The target was the pyridoxamine 5'-phosphate oxidase N-terminal domain-containing protein from Chloroflexota.

Target sequence: MQLDKIEEIVALNNSAVFTTFRRNGAVQMSIVTVGVLNNGVAFTISPGSAKLSNLRRNPRCSLMVSQSDWRDYAVLEGNAQILSPDTTSIEELRLTLREVYRAGSGKEHPDWEEFDQAVKEDRRSAIIVVPEHIYYGNAG

Starting antibody Fv, with heavy (HC) and light (LC) chains each numbered sequentially: VH: EVQLQQSGAELVKPGASVKLSCTASGFTYDNPFMHWVKQRPEQGLEWIGRINIEKGETKYDPKFQGKATITADTSSNAAYLQLSSLTSEDTAVYFCARFGTKAAYWGQGTLVTVSS VL: DIVLTQSPASLAVSLGQRATISCRASESVDYDFESRLHWYQQKPGQPPKLLIYRASNLASGIPTRFSGSGSRTDFTLTINPVEADDVATYYCQQGLHSSPAFGGGTKLEIK

Backbone model:
Amino acid sequence: MQLDKIEEIVALNNSAVFTTFRRNGAVQMSIVTVGVLNNGVAFTISPGSAKLSNLRRNPRCSLMVSQSDWRDYAVLEGNAQILSPDTTSIEELRLTLREVYRAGSGKEHPDWEEFDQAVKEDRRSAIIVVPEHIYYGNAG
Amino acid sequence: EVQLQQSGAELVKPGASVKLSCTASGFTYDNPFMHWVKQRPEQGLEWIGRINIEKGETKYDPKFQGKATITADTSSNAAYLQLSSLTSEDTAVYFCARFGTKAAYWGQGTLVTVSS
Amino acid sequence: DIVLTQSPASLAVSLGQRATISCRASESVDYDFESRLHWYQQKPGQPPKLLIYRASNLASGIPTRFSGSGSRTDFTLTINPVEADDVATYYCQQGLHSSPAFGGGTKLEIK
Repeated sequence: MQLDKIEEIVALNNSAVFTTFRRNGAVQMSIVTVGVLNNGVAFTISPGSAKLSNLRRNPRCSLMVSQSDWRDYAVLEGNAQILSPDTTSIEELRLTLREVYRAGSGKEHPDWEEFDQAVKEDRRSAIIVVPEHIYYGNAG
Repeated sequence: EVQLQQSGAELVKPGASVKLSCTASGFTYDNPFMHWVKQRPEQGLEWIGRINIEKGETKYDPKFQGKATITADTSSNAAYLQLSSLTSEDTAVYFCARFGTKAAYWGQGTLVTVSS
Repeated sequence: DIVLTQSPASLAVSLGQRATISCRASESVDYDFESRLHWYQQKPGQPPKLLIYRASNLASGIPTRFSGSGSRTDFTLTINPVEADDVATYYCQQGLHSSPAFGGGTKLEIK
């Protein structure tokens, strides 16, 4: 799956609408800060969030990305890979969280050791949405 | 709970050096960074630098490079701030601090007075 | 480096009224919808005391009459209602970068 067009959109606006499914099947939506990473779109989340709980039950999810006026958009449908402190080695999670930061911000963190401590203290998880289907739209 | 105890007030002459200490006690979370902050009389807060107490690695605000030297002693869970070539501009209260993601811990401050 | 500009430099407010203090950052302090911007209260002869972390979260033991809002570059500390105990200087601080920056401070007085 090529993500070059998605990366162009995200470079202009790295806010995305992220959807998961609640137990009753209703959609839960939230806004996340995203970057293109490997073969997917990545962001981080804190523990105890509704979206993390939903993803652990059902990894099916969607992301909508758009430029800042939300006129032209892309929707990525796929499954989330979850890298969390309780399921991922310390080394793998540390490196992945740095890469998510690079992908979303487009720059290096000025103090990676302080960054590592902060995300560890917050018990951040990395989410990589691996798309199975991408479609594009225009609001008019 | 978490307490940062700083060394006592210093009265020093211009051109001298001084070394301040900060010792952490009651620390229950794994955060090795200790920061130093300067506050001149009736002035705002200025970040000086920080040290990773476990590794000894430091970072400084460029304004304090050459003025300030931060060191640590892991065995005593202490950090130190040495100020060199003191001038009247160095007269200030110096705080040690630890900045977590949801909490901040500050020492009581150490007054350094540079007077001839 | 990120520069934080506070306004006003001083503020006089009647007891029971609302105080509003502004902090503007020279570039965004946001990371993953968390603004790494914090508010401190400092009384003379005391160290700073954390009031608000990450723009809007009340620190432990802080009364609910303190609140924070804002994102990216523009942030507000609100004290409502102002009480006599609130006479102090207030600082914003950012921690997104390794070199924490502080605002210049806002001195709150009671009319």

Every structure and effect here came from comparing computed models, and none was measured.

We begin with LC leucine 96 to tryptophan, which the model suggested left affinity higher than before. In CDR-L3, leucine had made a backbone hydrogen bond to the target's His109. Tryptophan kept it and also settled against the target's Phe115, so the larger ring probably added useful nonpolar contact. This variant became the parent, the design that further mutations had to beat.

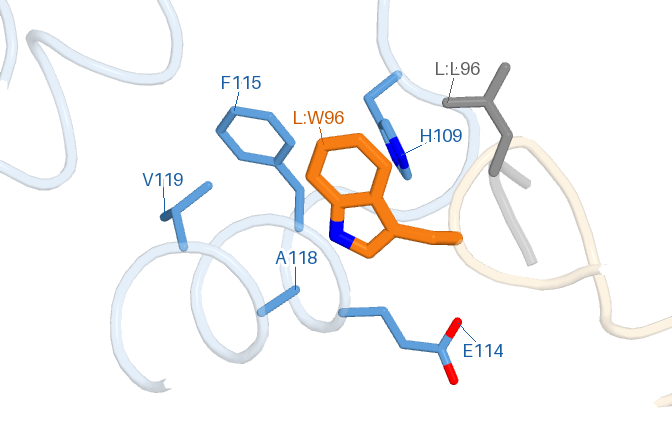
LC leucine 96 to tryptophan near the target's His109 and Phe115, with the old side chain gray, the new one orange and target residues blue. Dashes in these pictures mark polar contacts in a single prediction; the text counts only contacts that most of the models share.

With HC phenylalanine 33 to serine, the binder was predicted to grip the target worse. This CDR-H1 ring had lain against Glu113, Glu114 and Gln117 on a target helix. Serine offered a hydrogen bond to Glu114, apparently a poor trade for that surface, and HC Asp30 and HC Asn31 lost their hold on Gln117. Phenylalanine stayed.

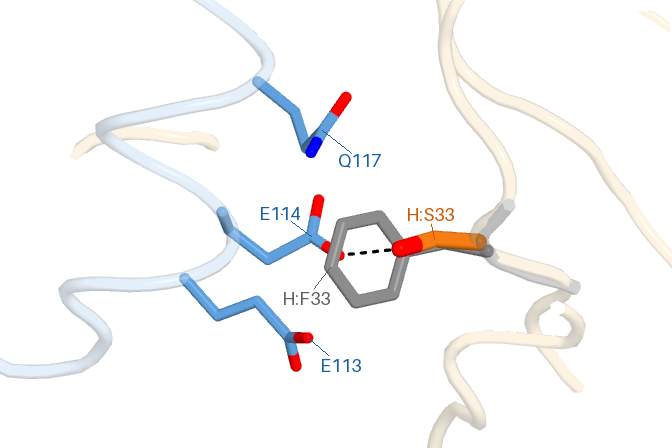
HC phenylalanine 33 to serine, with the target's Glu113, Glu114 and Gln117.

Our model suggested that HC lysine 55 to histidine did not appreciably affect recognition. Both side chains, in CDR-H2, only grazed the target's Glu113. Contacts appeared elsewhere, including a hydrogen bond from HC His35 to the target's Glu114, but brought no net benefit, and the parent was kept.

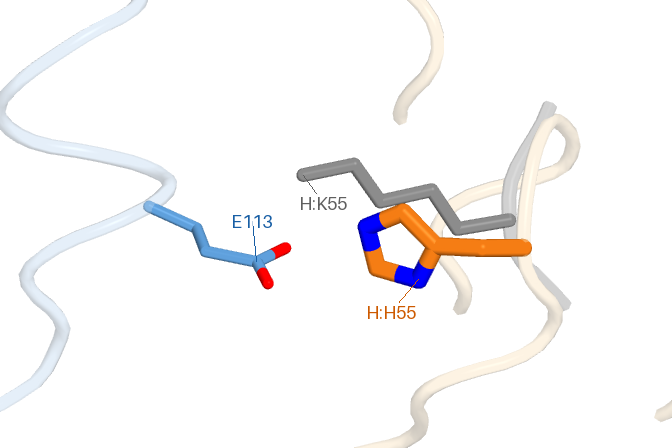
HC lysine 55 to histidine, with the target's Glu113.

LC aspartate 32 to glutamate left predicted affinity about where it was. The CDR-L1 aspartate had hydrogen-bonded to the target's Thr44 and formed a salt bridge with Arg124. Glutamate preserved the hydrogen bond and rested against Arg124 without the bridge. The longer acid seemed acceptable, but was not adopted.

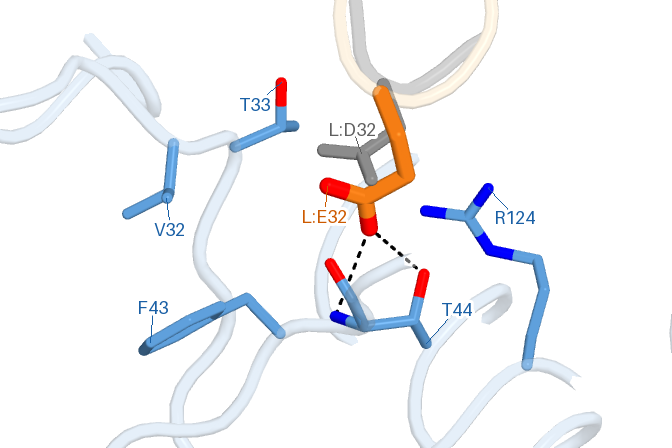
LC aspartate 32 to glutamate, with target residues including Thr44 and Arg124.

With HC aspartate 30 to glutamate, the modelled grip was also about the same. In CDR-H1, aspartate had made a backbone hydrogen bond to the target's Gln117 and a salt bridge with Lys120, whereas glutamate merely brushed Gln117. Those interactions evidently mattered little, and the parent stood.

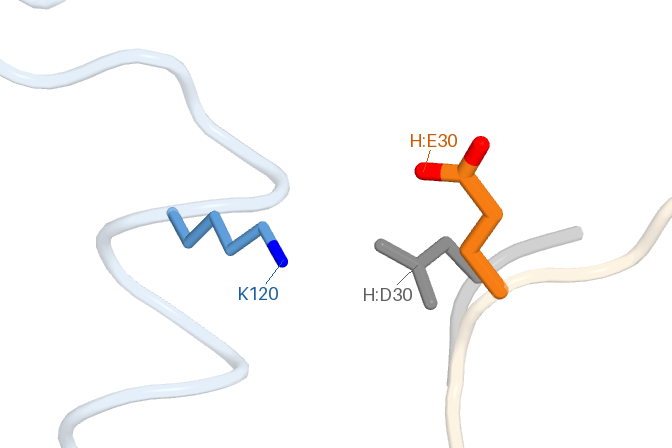
HC aspartate 30 to glutamate, with the target's Lys120.

Our model suggested that LC aspartate 32 to isoleucine hindered recognition. Isoleucine leaned on the target's Tyr101 but could not bond to Thr44 or Arg124. HC Thr101 also lost its hydrogen bond to the target's Asp122, and new CDR-L3 contacts with Glu114 did not compensate. Since glutamate had been tolerated, this site probably wanted a polar, preferably acidic group. Aspartate stayed.

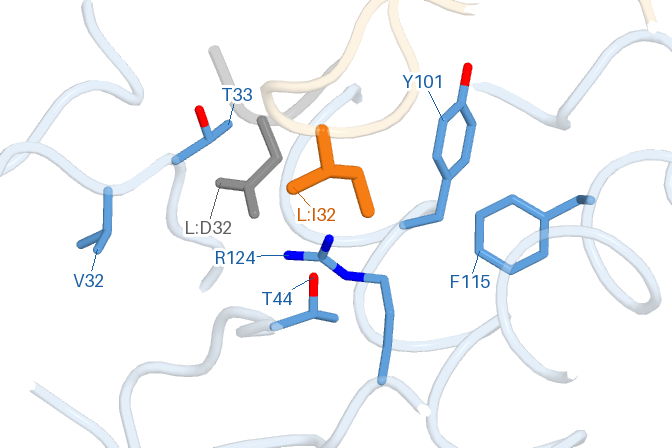
LC aspartate 32 to isoleucine, with target residues including Thr44, Tyr101 and Arg124.

The next variant combined HC lysine 55 to arginine, LC tyrosine 31 to valine and LC phenylalanine 33 to asparagine, and its predicted affinity was far lower. Arginine, like lysine, hardly reached the target's Glu113. In CDR-L1, valine kept the tyrosine's contact with the target's Tyr101 but lost Phe115. Asparagine replaced ring packing along the target's Ile31, Val32 and Thr33 with a largely hydrogen-bonded arrangement. Lost aromatic surface was a plausible cause, though no one mutation could be blamed, and none was kept.

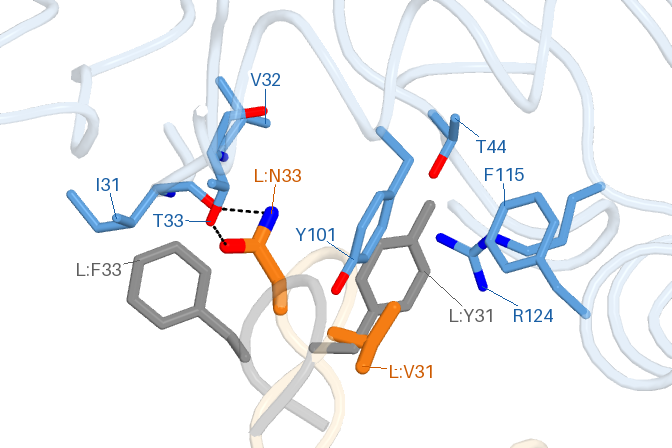
LC phenylalanine 33 to asparagine and LC tyrosine 31 to valine, with target residues including Ile31, Thr33, Tyr101 and Phe115.

With HC phenylalanine 33 to tyrosine, HC lysine 59 to histidine and HC threonine 101 to tyrosine, the binder was expected to grip far worse. The model could not place it reliably, so there were no new contacts to read. In the parent, HC Thr101 of CDR-H3 had nestled against the target's Ala118, Glu121 and Asp122, hydrogen-bonding to Asp122 and, through backbone, to Glu121. A bulky ring may not have fitted there, but the other mutations could equally have mattered. The parent remained.

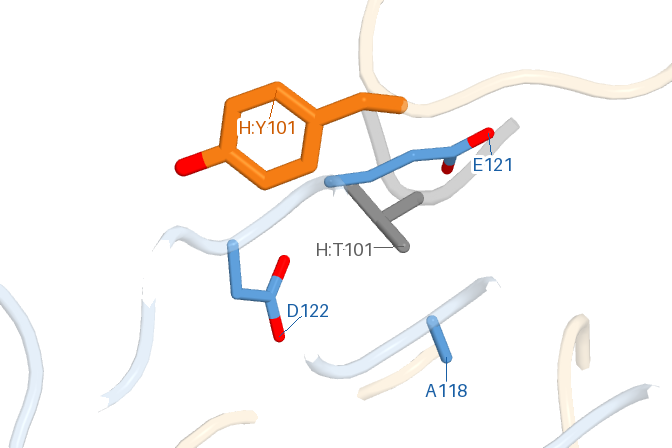
HC threonine 101 to tyrosine, with the target's Ala118, Glu121 and Asp122.

Our model suggested that HC asparagine 31 to valine, HC arginine 50 to leucine and LC phenylalanine 33 to threonine together greatly hindered recognition. Again no trustworthy pose emerged. The original residues had supplied, respectively, contact with the target's Gln117, a salt bridge to Asp111 and packing along the Ile31 strand. Disturbing both chains' footholds at once may have been too much, and the variant was dropped.

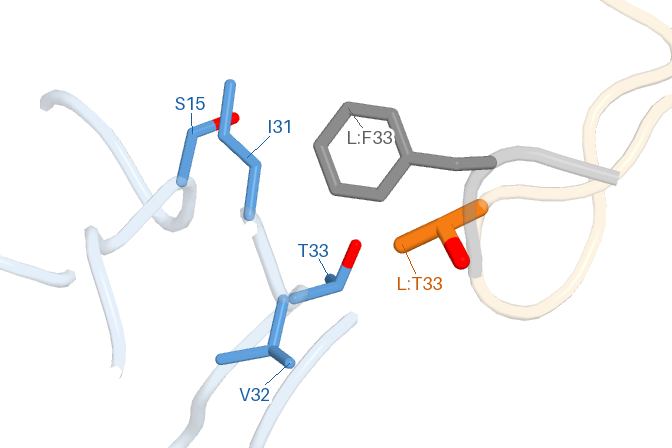
LC phenylalanine 33 to threonine, laid onto the parent's pose, with the target's Ser15, Ile31, Val32 and Thr33.

HC phenylalanine 33 to tryptophan, HC arginine 50 to tyrosine and LC glutamate 27 to aspartate left predicted affinity lower than before. Tryptophan still met the target's Glu113 and Gln117, but not Glu114. In CDR-H2, tyrosine gave up the salt bridge to Asp111 and found no stable partner, while LC position 27 had none in either form. LC Trp96 shifted its backbone hydrogen bond from the target's His109 to Glu114, suggesting an altered seating. The set was not carried forward.

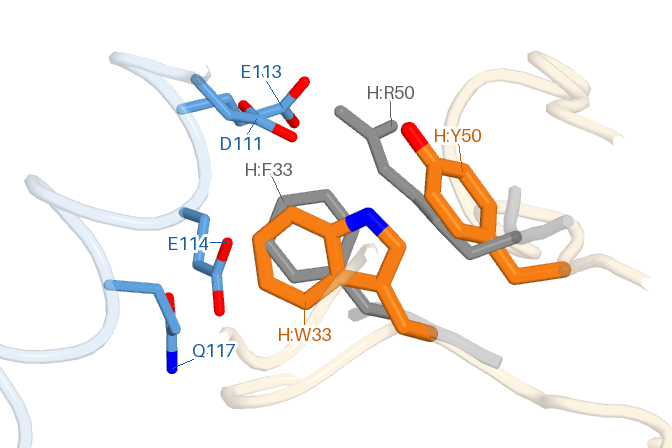
HC phenylalanine 33 to tryptophan and HC arginine 50 to tyrosine, with the target's Asp111, Glu113, Glu114 and Gln117.

With HC aspartate 30 to asparagine, LC tyrosine 31 to serine and LC arginine 36 to tryptophan, the modelled grip was far worse. Asparagine kept the backbone bond to the target's Gln117 but lost the Lys120 salt bridge, a loss tolerated earlier. Serine abandoned Phe115 and scarcely reached Tyr101. Tryptophan made no lasting contact, where arginine had paired with the target's Asp122 while sitting near the like-charged Arg124. Shrinking LC Tyr31 had now accompanied a large decline twice, though never alone. The parent was retained.

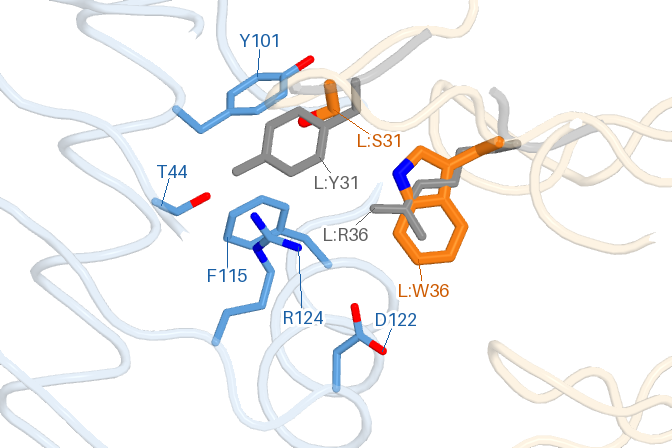
LC tyrosine 31 to serine and LC arginine 36 to tryptophan, with target residues including Tyr101, Phe115, Asp122 and Arg124.

Our model suggested that HC arginine 50 to tyrosine, LC phenylalanine 33 to arginine and LC arginine 36 to aspartate enhanced recognition. This time, with HC Phe33 in place, the tyrosine hydrogen-bonded to the target's Asp111. LC Arg33 still lay against the target's Ile31, so a ring was not essential there. LC Asp36 had no consistent partner, but the swap removed a positive charge near the target's Arg124, which may have offset losing the Asp122 salt bridge. The credit belonged to the set, which became the parent.

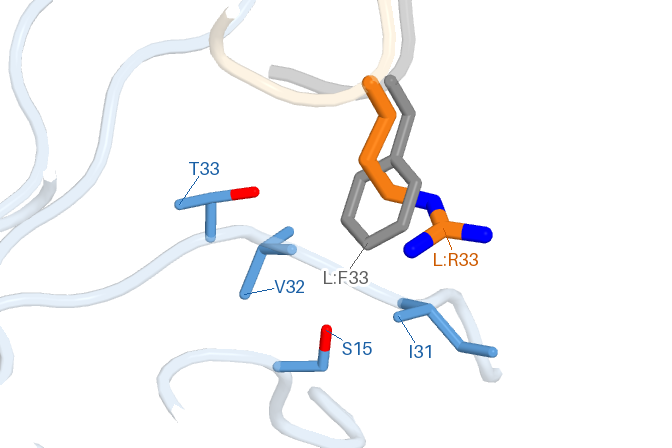
LC phenylalanine 33 to arginine, with the target's Ser15, Ile31, Val32 and Thr33.

HC phenylalanine 33 to tryptophan, HC tyrosine 50 to leucine and LC aspartate 32 to phenylalanine left predicted affinity far lower, with no dependable pose. Leucine could not reproduce the hydrogen bond to the target's Asp111, nor phenylalanine the polar links to Thr44 and Arg124. That fitted the earlier cost of a nonpolar residue at LC position 32, without isolating it. None was kept.

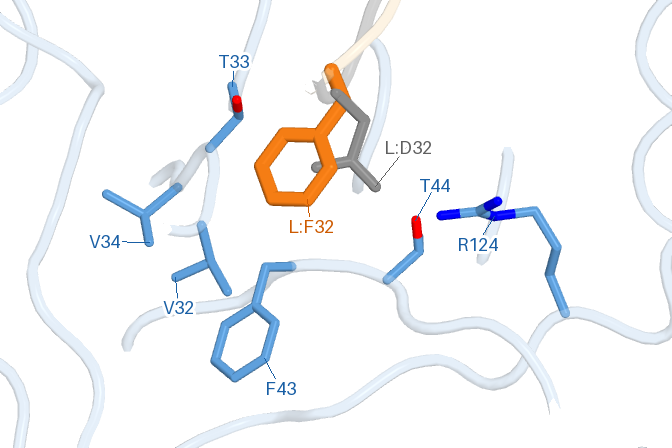
LC aspartate 32 to phenylalanine, laid onto the parent's pose, with target residues including Thr44 and Arg124.

With HC phenylalanine 33 to tyrosine, LC aspartate 36 to arginine and LC histidine 97 to glutamine, the binder was predicted to grip far worse. Of the phenylalanine's partners on the target, tyrosine retained only Glu114. Arginine again faced the target's Arg124, now without bridging to Asp122. In CDR-L3, glutamine engaged the target's Glu114, where histidine had skimmed Lys107, His109 and Pro110. HC Lys59 lost a salt bridge to the target's Asp111, and LC Trp96 its bond to His109. The parent stayed.

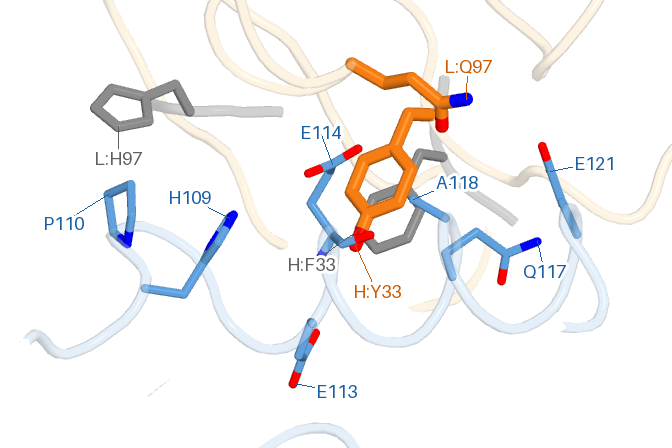
HC phenylalanine 33 to tyrosine and LC histidine 97 to glutamine, with target residues including His109, Glu113, Glu114 and Gln117.

Our model suggested that HC isoleucine 53 to threonine, HC glutamate 57 to lysine and LC histidine 97 to glutamine improved recognition. HC position 53 had no steady contact before or after, and the glutamine only grazed the target's His109 and Pro110. Lysine replaced a CDR-H2 acid near the target's Glu113, plausibly relieving repulsion, although it hardly touched that residue or Asp111. Elsewhere, LC Tyr31 gained the target's Val119 and Arg124, and LC Arg33 hydrogen-bonded to Ser15. All three mutations passed into the new parent, their separate contributions unknown.

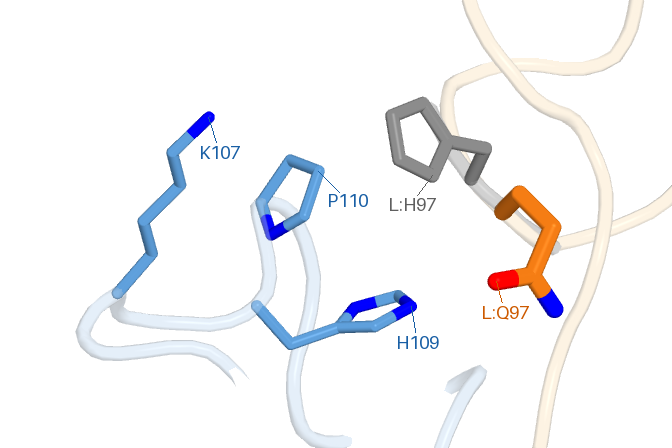
LC histidine 97 to glutamine, with the target's Lys107, His109 and Pro110.

HC phenylalanine 33 to tyrosine, on its own, left predicted affinity far lower. The ring kept the target's Gln117 but lost Glu113 and Glu114. Despite new contacts, including a salt bridge from HC Lys57 to Glu113, the hydrogen bonds from HC Thr101 to Asp122 and from LC Trp96 to His109 disappeared. One added hydroxyl seemed enough to unsettle both chains, and may have contributed to the earlier declines involving this tyrosine. Phenylalanine stayed.

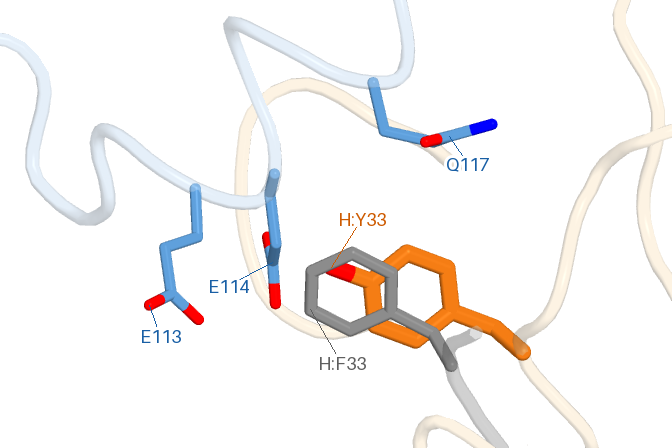
HC phenylalanine 33 to tyrosine, with the target's Glu113, Glu114 and Gln117.

With HC tyrosine 29 to serine, HC lysine 57 to glutamate and LC arginine 33 to phenylalanine, the modelled grip was far worse, and the pose was uncertain. The reversions restored an acid that had sat near the target's Glu113 and removed the side chain bonded to Ser15. HC Tyr29 had made no regular target contact, though it may have supported CDR-H1. The causes could not be separated, and the parent was kept.

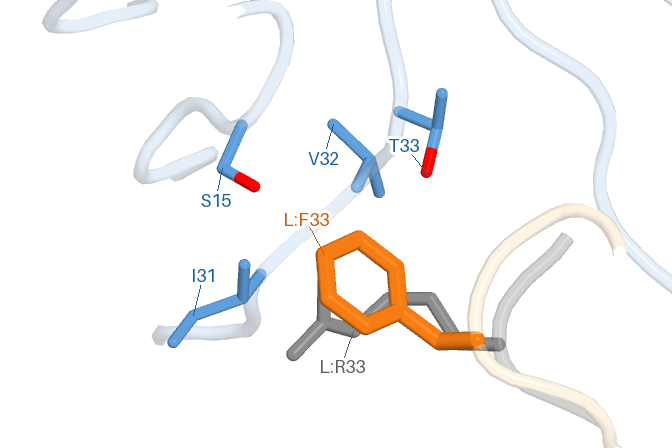
LC arginine 33 to phenylalanine, with the target's Ser15, Ile31, Val32 and Thr33.

That parent was the best design overall, carrying HC Tyr50, Thr53 and Lys57 with LC Arg33, Asp36, Trp96 and Gln97. It was predicted to bind far better than the starting antibody, with moderate confidence in the interface.

Final sequence: VH: EVQLQQSGAELVKPGASVKLSCTASGFTYDNPFMHWVKQRPEQGLEWIGYINTEKGKTKYDPKFQGKATITADTSSNAAYLQLSSLTSEDTAVYFCARFGTKAAYWGQGTLVTVSS VL: DIVLTQSPASLAVSLGQRATISCRASESVDYDRESDLHWYQQKPGQPPKLLIYRASNLASGIPTRFSGSGSRTDFTLTINPVEADDVATYYCQQGWQSSPAFGGGTKLEIK

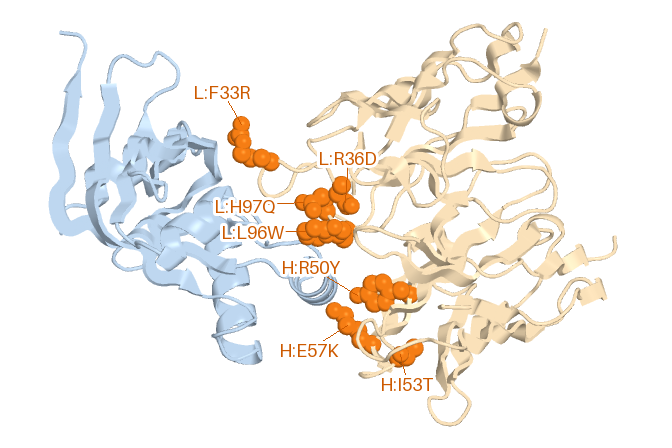
The whole final complex, with the target pale blue, the binder pale orange and side chains that differ from the start as orange spheres.

So what did this target want? The predictions favored well-fitted aromatic rings along its helical face: HC Phe33 against Glu113, Glu114 and Gln117, LC Trp96 against Phe115 and Ala118, and, on less direct evidence, LC Tyr31 against Tyr101, Phe115 and Val119.

Around these rings, they favored complementary polar groups. HC Tyr50, Lys55 and Lys59 met the target's acidic Asp111 and Glu113, while HC Thr101 and LC Arg54 met Asp122. LC Asp32 and Glu34 paired with the target's Arg124, and LC Arg33 lay along Ile31 and Val32 while bonding to Ser15.

The clearest things to avoid were replacing HC Phe33, even with tyrosine, and making LC position 32 nonpolar. From combined mutations alone, the predictions also leaned against shrinking LC Tyr31, putting leucine at HC position 50, and placing like charges near the target's Glu113 or Arg124.